Antibody Fv variants against a STAS/SEC14 domain-containing protein

The target is a STAS/SEC14 domain-containing protein from Cytophagales.

Target sequence, possibly a single domain of the protein: MPHTLINSFGKPYLITEWDEANQWLYNRWMGLLSTENVIQGAVEGLNLMQQTGATAILNDNREVTGSWNQANEYLAQEWMPRAVALGLRRFAHVLAPGIFAQMSAEQLHVHVGSQFEMQLFNDLDTARQWLQAARLATSA

Starting Fv, numbered sequentially along each chain: VH: QVQLVQSGAEVKKPGASVKVSCKAFGYISTSLSLHWVRQAPGQGLEWVGWIIPGVGVINYAQKFQGRVTMTRDTSISTAYMELSRLRSDDTAVYYCARPDPKNKHAEIWGQGTMVTVSS VL: DIQMTQSPSSVSASVGDRVTIACRASESIIKLVNWYQQRPGKAPQLLIYAASNLQSGVPSRFSGSGSGTDFTLTINSLQPEDFATYYCQQDLSFPYTFGGGTKLEIK

Co-folded model of the target and the binder:
Amino acid sequence: MPHTLINSFGKPYLITEWDEANQWLYNRWMGLLSTENVIQGAVEGLNLMQQTGATAILNDNREVTGSWNQANEYLAQEWMPRAVALGLRRFAHVLAPGIFAQMSAEQLHVHVGSQFEMQLFNDLDTARQWLQAARLATSA
Amino acid sequence: QVQLVQSGAEVKKPGASVKVSCKAFGYISTSLSLHWVRQAPGQGLEWVGWIIPGVGVINYAQKFQGRVTMTRDTSISTAYMELSRLRSDDTAVYYCARPDPKNKHAEIWGQGTMVTVSS
Amino acid sequence: DIQMTQSPSSVSASVGDRVTIACRASESIIKLVNWYQQRPGKAPQLLIYAASNLQSGVPSRFSGSGSGTDFTLTINSLQPEDFATYYCQQDLSFPYTFGGGTKLEIK
């Protein structure tokens, strides 16, 4: 069942769910995200990883606007080590259309280093294909 | 170079409240967590909760839910922990601690604040 | 809550000895265990994170191992400055919890 996070204005900013068929967490982010929104959504992602055993995340930012770069310090220093410890191997990020959201994702990608595989995509289908191909390679 | 300096020791009666402060020097990051941990005399460590000061994301241990309030004043780089309806078993040293933003996995701890609850 | 059971509660050893401290979690915490050293009157200091990774500046005589529910801290060639109490701590889930501590005394 999807989990929906709502901002202080009563609007959804994250819908996150376990995709059991594909074995990944699907995160659909939307709107102008505050740093609080991103951190709360990231914490929920860790809870779901613990519950499901997920090793892959499909992070969909196509409906995101504006910069979220201020969250990157938390994501790099606190979230990434925990996600890795929980078994994260692959993080597919589908880019927002705006330059500031794209720059936020590029800064996140720099922080990943070799901790896990992160790739940036312009569309959801290509991101799905990448995650599916990587899963088959590790299962063989 | 980064230091967390806590407020001084407090002596309180049962039923009162205490507010402990934790001020950061030499560095300001409001996007990382700050944790509160206590230690009763001669006993082990107990996690109370955490706050991300710049955004106010908070998580309390269930044991303290309803009695603890964590707040901050980012203009003076200070976090606070308030514990209400004090009991004698709340007597402990209270520590604040946070990640070091310049050294991944490193932690910075305050010196501790002794809170004594006695009749 | 995840309970962390630590043993022994105290140990007395000589300089140069090898000391092993055990920590058991009430359920699997994968490798999400930290080890802290606390000297009398001082705040705790992180020694090891994620079961086996030494914090910067920690001497190589300290090591950690384990996964799942069973973890150990080992001090090879005990030194006089290692007098302290040692705690394990899980950080998989809230509330984060600590073991009861192991007081290391040198004979």

All structures and outcomes here express how a prediction model sees the interface, and none comes from an experiment.

Variant 1 carries heavy-chain p.Ile52Asp, and the modelled interaction gets much weaker than in the starting design. In CDR-H2, Ile52 rests against target Ile39 and Tyr74. With aspartate there, the model cannot place the antibody reliably. A likely reason is that a short, charged side chain gives up hydrophobic contact and is costly to bury against these residues. The starting design remains the current lead.

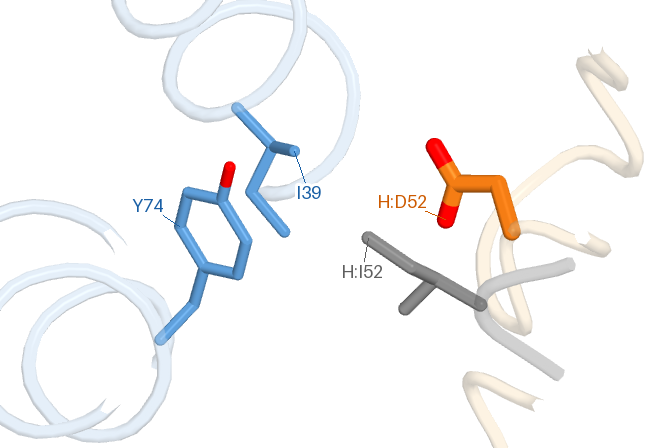
Heavy-chain p.Ile52Asp laid onto the earlier design's pose, with the old side chain in gray, the new one in orange, and target Ile39 and Tyr74 in blue. Throughout, dashed lines are the polar contacts of just the one model drawn; a bond that most other predictions lack is treated as absent in the text.

Variant 2 combines heavy-chain p.Ile28Thr with light-chain p.Ile30Leu. Predicted binding is essentially unchanged. Heavy-chain position 28, in CDR-H1, has no consistent contact with the target as either residue. In CDR-L1, leucine lies against target Leu86 just as isoleucine does, so one aliphatic side chain appears to stand in for the other. Neither substitution is kept.

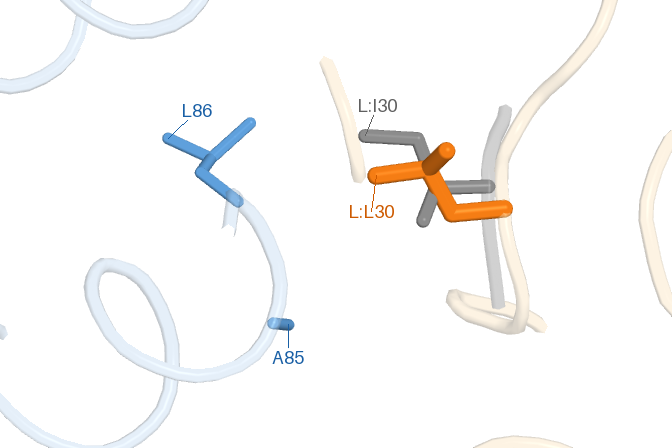
Light-chain p.Ile30Leu with target Ala85 and Leu86.

Variant 3 introduces heavy-chain p.Ser29Arg/p.Ser33Lys, and the modelled interface deteriorates sharply. In the current lead, these CDR-H1 serines meet an acidic helical stretch: Ser29 hydrogen-bonds to target Glu73, while Ser33 bonds to target Glu78 through both backbone and side chain. Positive charges might seem a good match, but the variant has no dependable binding geometry. Long side chains may not fit where a small hydroxyl bonds at close range. The effects of the two changes cannot be separated, and both are dropped.

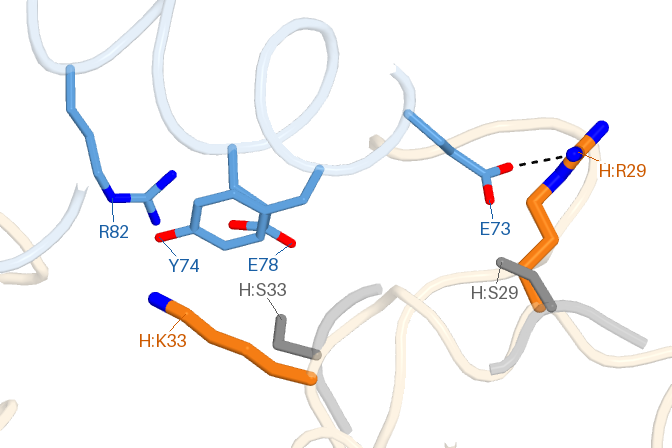
Heavy-chain p.Ser29Arg/p.Ser33Lys with target Glu73, Tyr74, Glu78 and Arg82.

With heavy-chain p.Leu32Val/p.Val57Ile in variant 4, predicted binding is greatly reduced. Leu32 of CDR-H1 normally lies across target Glu73, Gln77 and Glu78, and Val57 of CDR-H2 meets target Glu36 and Gln40. The new complex is too uncertain for its contacts to be read. Both changes preserve hydrophobicity, which suggests a problem of shape: valine may fall short at position 32, isoleucine may crowd position 57, or both. The current lead stands.

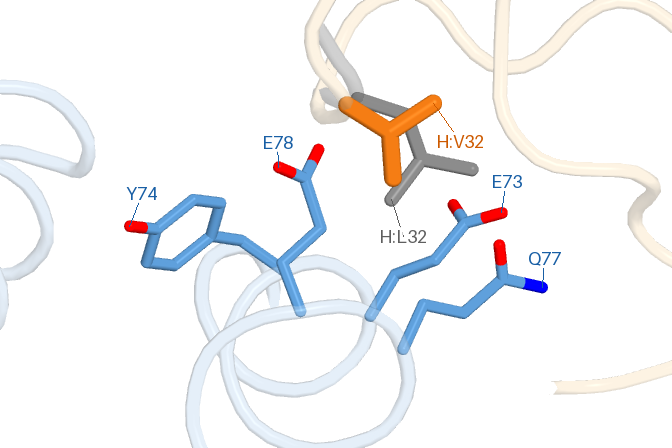
Heavy-chain p.Leu32Val with target Glu73, Tyr74, Gln77 and Glu78.

Variant 5 has light-chain p.Ile30Leu alone, which is predicted to be harmless but brings no gain. Here the leucine does not reliably keep the contact that isoleucine makes with target Leu86. Losing it has no evident cost, so this CDR-L1 contact probably contributes little. The substitution is not retained.

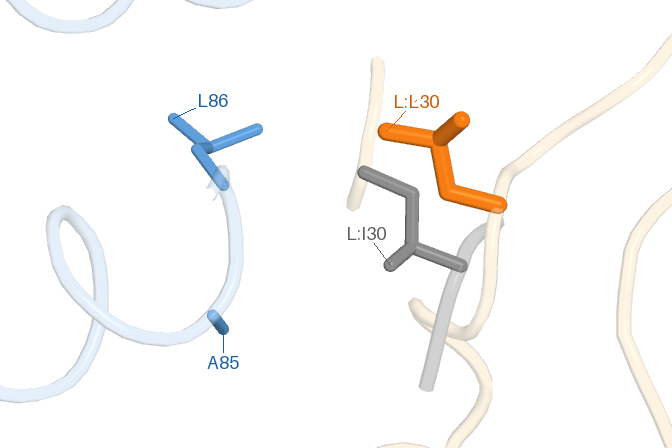
Light-chain p.Ile30Leu, shown beside target Ala85 and Leu86.

In variant 6, heavy-chain p.Tyr27Asn/p.Ser33His makes the modelled interaction far weaker. Within CDR-H1, Tyr27 only grazes target Glu73, whereas Ser33 is hydrogen-bonded to target Glu78. No trustworthy arrangement emerges once they are replaced. An imidazole ring may be too bulky for the serine's place, although losing the tyrosine could also alter the loop's shape. The pair is discarded.

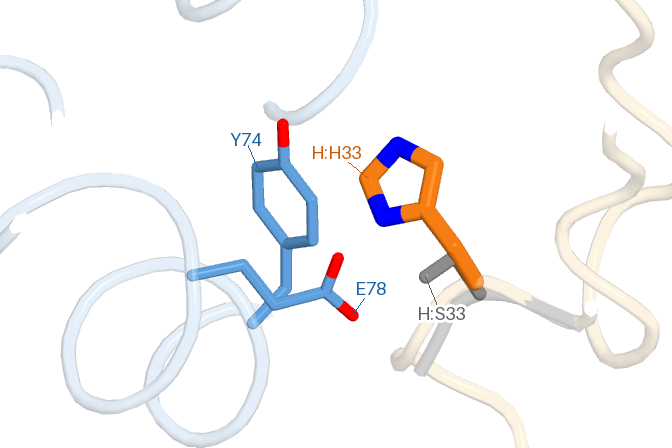
Heavy-chain p.Ser33His laid onto the earlier design's pose, with target Tyr74 and Glu78.

Variant 7, heavy-chain p.Asn103Val, leaves predicted binding about the same. The CDR-H3 asparagine brushes target Gln77, and the valine has no persistent partner. Elsewhere, light-chain Leu92 gains a backbone hydrogen bond to target Arg82, while heavy-chain Pro99 loses its contact with target Glu78 and heavy-chain Lys104 its hydrogen bond to target Gln115. These shifts may offset one another, or each may matter little. The current lead keeps its asparagine.

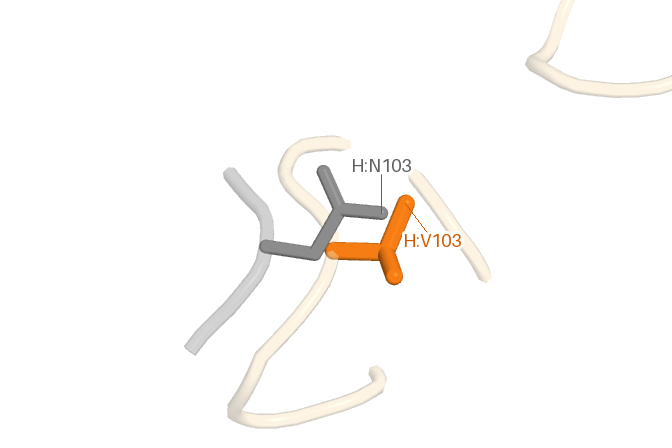
Heavy-chain p.Asn103Val, with no target residue near enough to be drawn.

Variant 8 contains heavy-chain p.Ser29Ala/p.Ile52Leu, a pair predicted to be very harmful. Alanine lacks the hydroxyl with which Ser29 bonds to target Glu73. Leucine moves the branch point of the side chain that fits against target Ile39 and Tyr74. Either change could explain why the model no longer settles on a binding mode, and neither is carried forward.

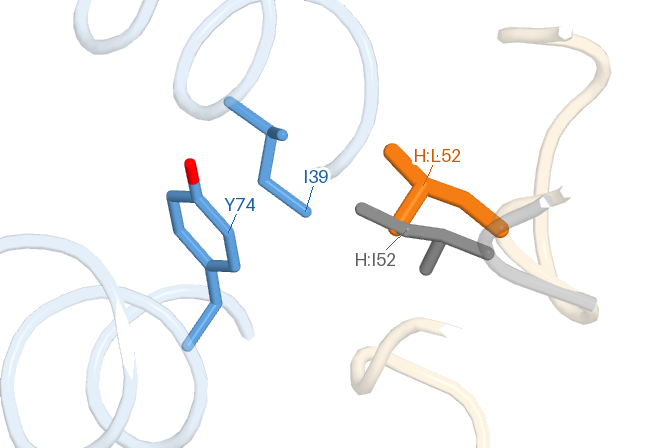
Heavy-chain p.Ile52Leu with target Ile39 and Tyr74.

Variant 9 makes the single substitution heavy-chain p.Ser33Arg. The modelled interface deteriorates severely. Serine's hydrogen bonding to target Glu78 gives way to a complex with no reliable geometry, and this time position 33 alone is responsible. Arginine could in principle pair with the glutamate, but it is much larger and may also be repelled by nearby target Arg82. Lack of room is the simplest inference that also fits the lysine and histidine variants. Serine stays.

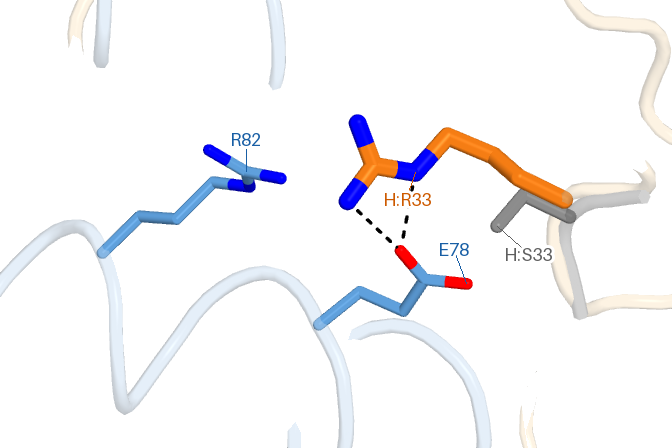
Heavy-chain p.Ser33Arg with target Glu78 and Arg82.

Variant 10 carries light-chain p.Ile29Gly, and the modelled interaction gets much stronger. The CDR-L1 isoleucine has no regular contact with the target, and glycine only skims target Gln50 and Leu86, so local contacts do not explain the gain. Farther away, heavy-chain Ser31 now rests on target Glu73, and heavy-chain Trp50 on target Ile39 and Tyr74. Close contact is lost between heavy-chain Val55 and target Glu36, heavy-chain Val57 and target Gln40, and light-chain Ile30 and target Leu86. Glycine may let the loop relax so that the Fv seats differently, bringing the tryptophan onto a hydrophobic patch. This variant becomes the current lead.

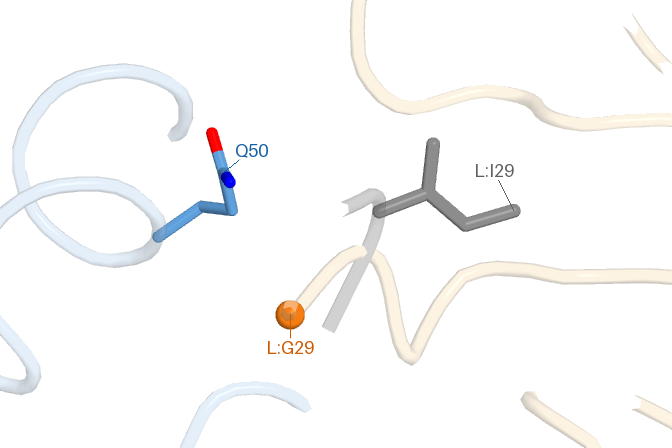
Light-chain p.Ile29Gly near target Gln50, with the old binder laid onto the new pose.

Variant 11 adds heavy-chain p.Gly56Asn and light-chain p.Ile30Leu, and the modelled interface holds level with the current lead. Neither glycine nor asparagine at this CDR-H2 position engages the target consistently. Light-chain Ile30 has only glancing contact with target Gln50 and Leu86, and leucine retains just the touch on Gln50. Both sites seem peripheral enough to tolerate these changes, which are not adopted.

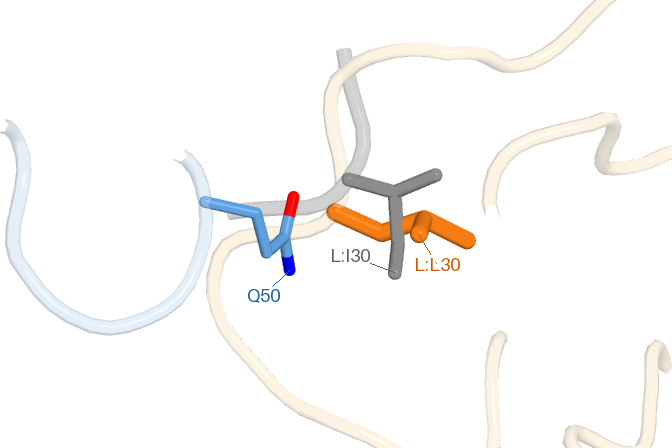
Light-chain p.Ile30Leu with target Gln50.

For variant 12, light-chain p.Glu27Gln, predicted binding is effectively unchanged. The CDR-L1 glutamate just reaches target Gln50, and glutamine makes no lasting contact. The negative charge therefore appears to matter little at this edge of the interface. The current lead stays as it is.

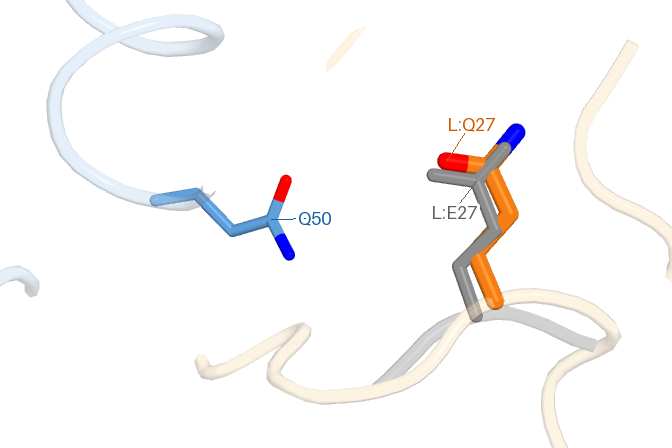
Light-chain p.Glu27Gln with target Gln50.

Variant 13 pairs heavy-chain p.Ser31Lys with light-chain p.Ile30Leu. Predicted binding is improved. In CDR-H1, lysine preserves serine's contact with target Glu73 and adds a hydrogen bond to target Gln70. Its reach and positive charge plausibly suit this polar, acidic surface. Light-chain Leu30 grazes target Gln50 but lacks isoleucine's faint contact with target Leu86. Meanwhile, heavy-chain Ile52 comes away from target Ile39, and light-chain Ser28 loses a backbone hydrogen bond to target Gln50. The leucine's earlier neutral outcomes hint that the lysine matters more, but the lysine is not tried alone, so the gain belongs to the pair. Both join the current lead.

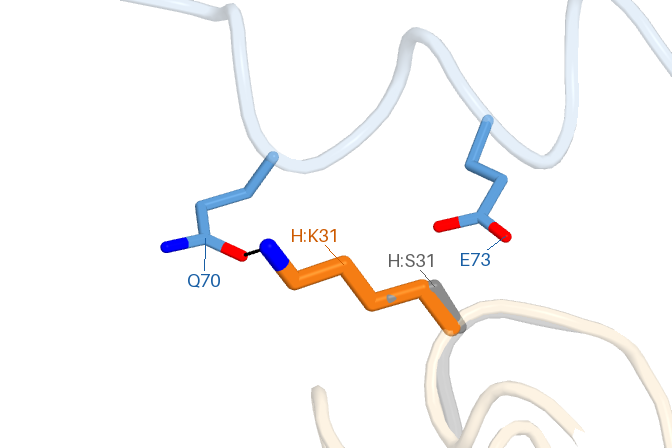
Heavy-chain p.Ser31Lys with target Gln70 and Glu73.

Variant 14 combines heavy-chain p.Val57Thr with light-chain p.Gly29Val, and the modelled interaction becomes far weaker. In the current lead, heavy-chain Val57 sits against target Thr35 and Glu36, and light-chain Gly29 lightly touches target Gln50. The variant cannot be positioned with confidence. Threonine swaps a methyl group for a hydroxyl at a packed site, while valine returns a branched side chain to the place where removing one is predicted to help. Either or both could be responsible, and neither is kept.

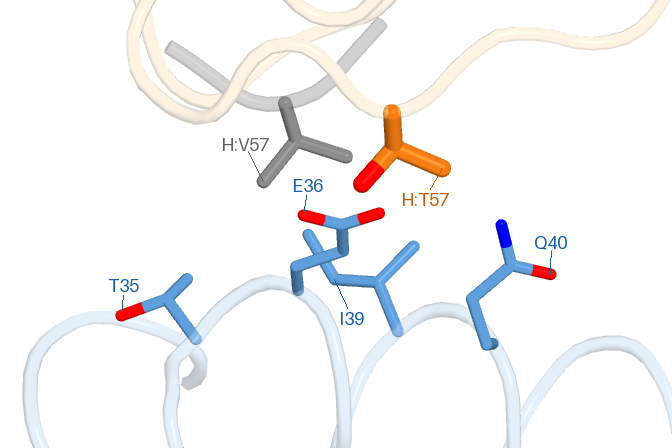
Heavy-chain p.Val57Thr with target Thr35, Glu36, Ile39 and Gln40.

The best design overall is variant 13, which carries heavy-chain p.Ser31Lys and light-chain p.Ile29Gly/p.Ile30Leu. Its predicted binding is greatly improved over the start, and its interface is modelled with confidence.

Final sequence: VH: QVQLVQSGAEVKKPGASVKVSCKAFGYISTKLSLHWVRQAPGQGLEWVGWIIPGVGVINYAQKFQGRVTMTRDTSISTAYMELSRLRSDDTAVYYCARPDPKNKHAEIWGQGTMVTVSS VL: DIQMTQSPSSVSASVGDRVTIACRASESGLKLVNWYQQRPGKAPQLLIYAASNLQSGVPSRFSGSGSGTDFTLTINSLQPEDFATYYCQQDLSFPYTFGGGTKLEIK

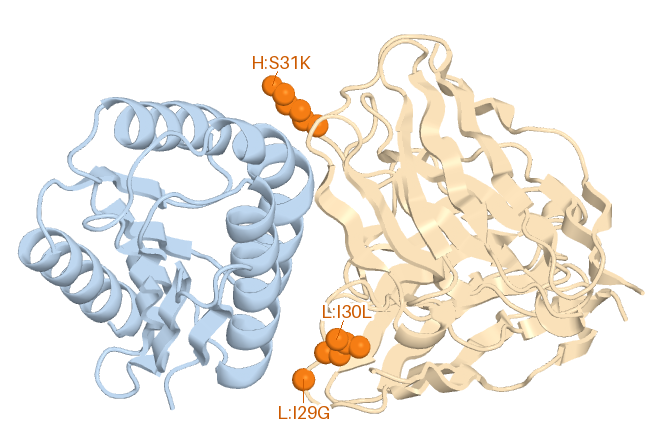
The whole final complex, with the target in pale blue, the binder in pale orange and the side chains that differ from the start as orange spheres.

Against this target, the predictions favor a closely fitted CDR-H1 along the helical stretch from target Gln70 to Glu78. Heavy-chain Ser29 and Ser33 offer small hydroxyl side chains to target Glu73 and Glu78, heavy-chain Leu32 packs alongside, and heavy-chain Lys31 reaches target Gln70. A long basic residue is accommodated at heavy-chain position 31, but every variant that enlarges heavy-chain Ser33 fares much worse, so matching charge is not enough. In CDR-H2, the favored side chains are hydrophobic: Trp50 on target Ile39, Ile52 on target Tyr74, and Val55 and Val57 around target Thr35.

On the light-chain side, the predictions favor glycine at position 29, apparently for its effect on how the Fv sits. Light-chain Lys31 and Leu32 cover target Leu86, and light-chain Asp91 forms a salt bridge and a backbone hydrogen bond with target Arg82. Light-chain Leu92 lies against target Leu46, Asn47 and Gln50, and light-chain Phe94 against target Val43. These contact residues are never varied, so their roles rest on the modelled structure alone.

The substitutions tried at heavy-chain positions 28, 56 and 103 and light-chain positions 27 and 30 appear to be tolerated. The predictions argue against aspartate at heavy-chain position 52 and bulk at heavy-chain position 33, and probably against a branched side chain at light-chain position 29. They also favor caution with even conservative changes at heavy-chain positions 29, 32, 52 and 57, although that evidence comes only from paired substitutions.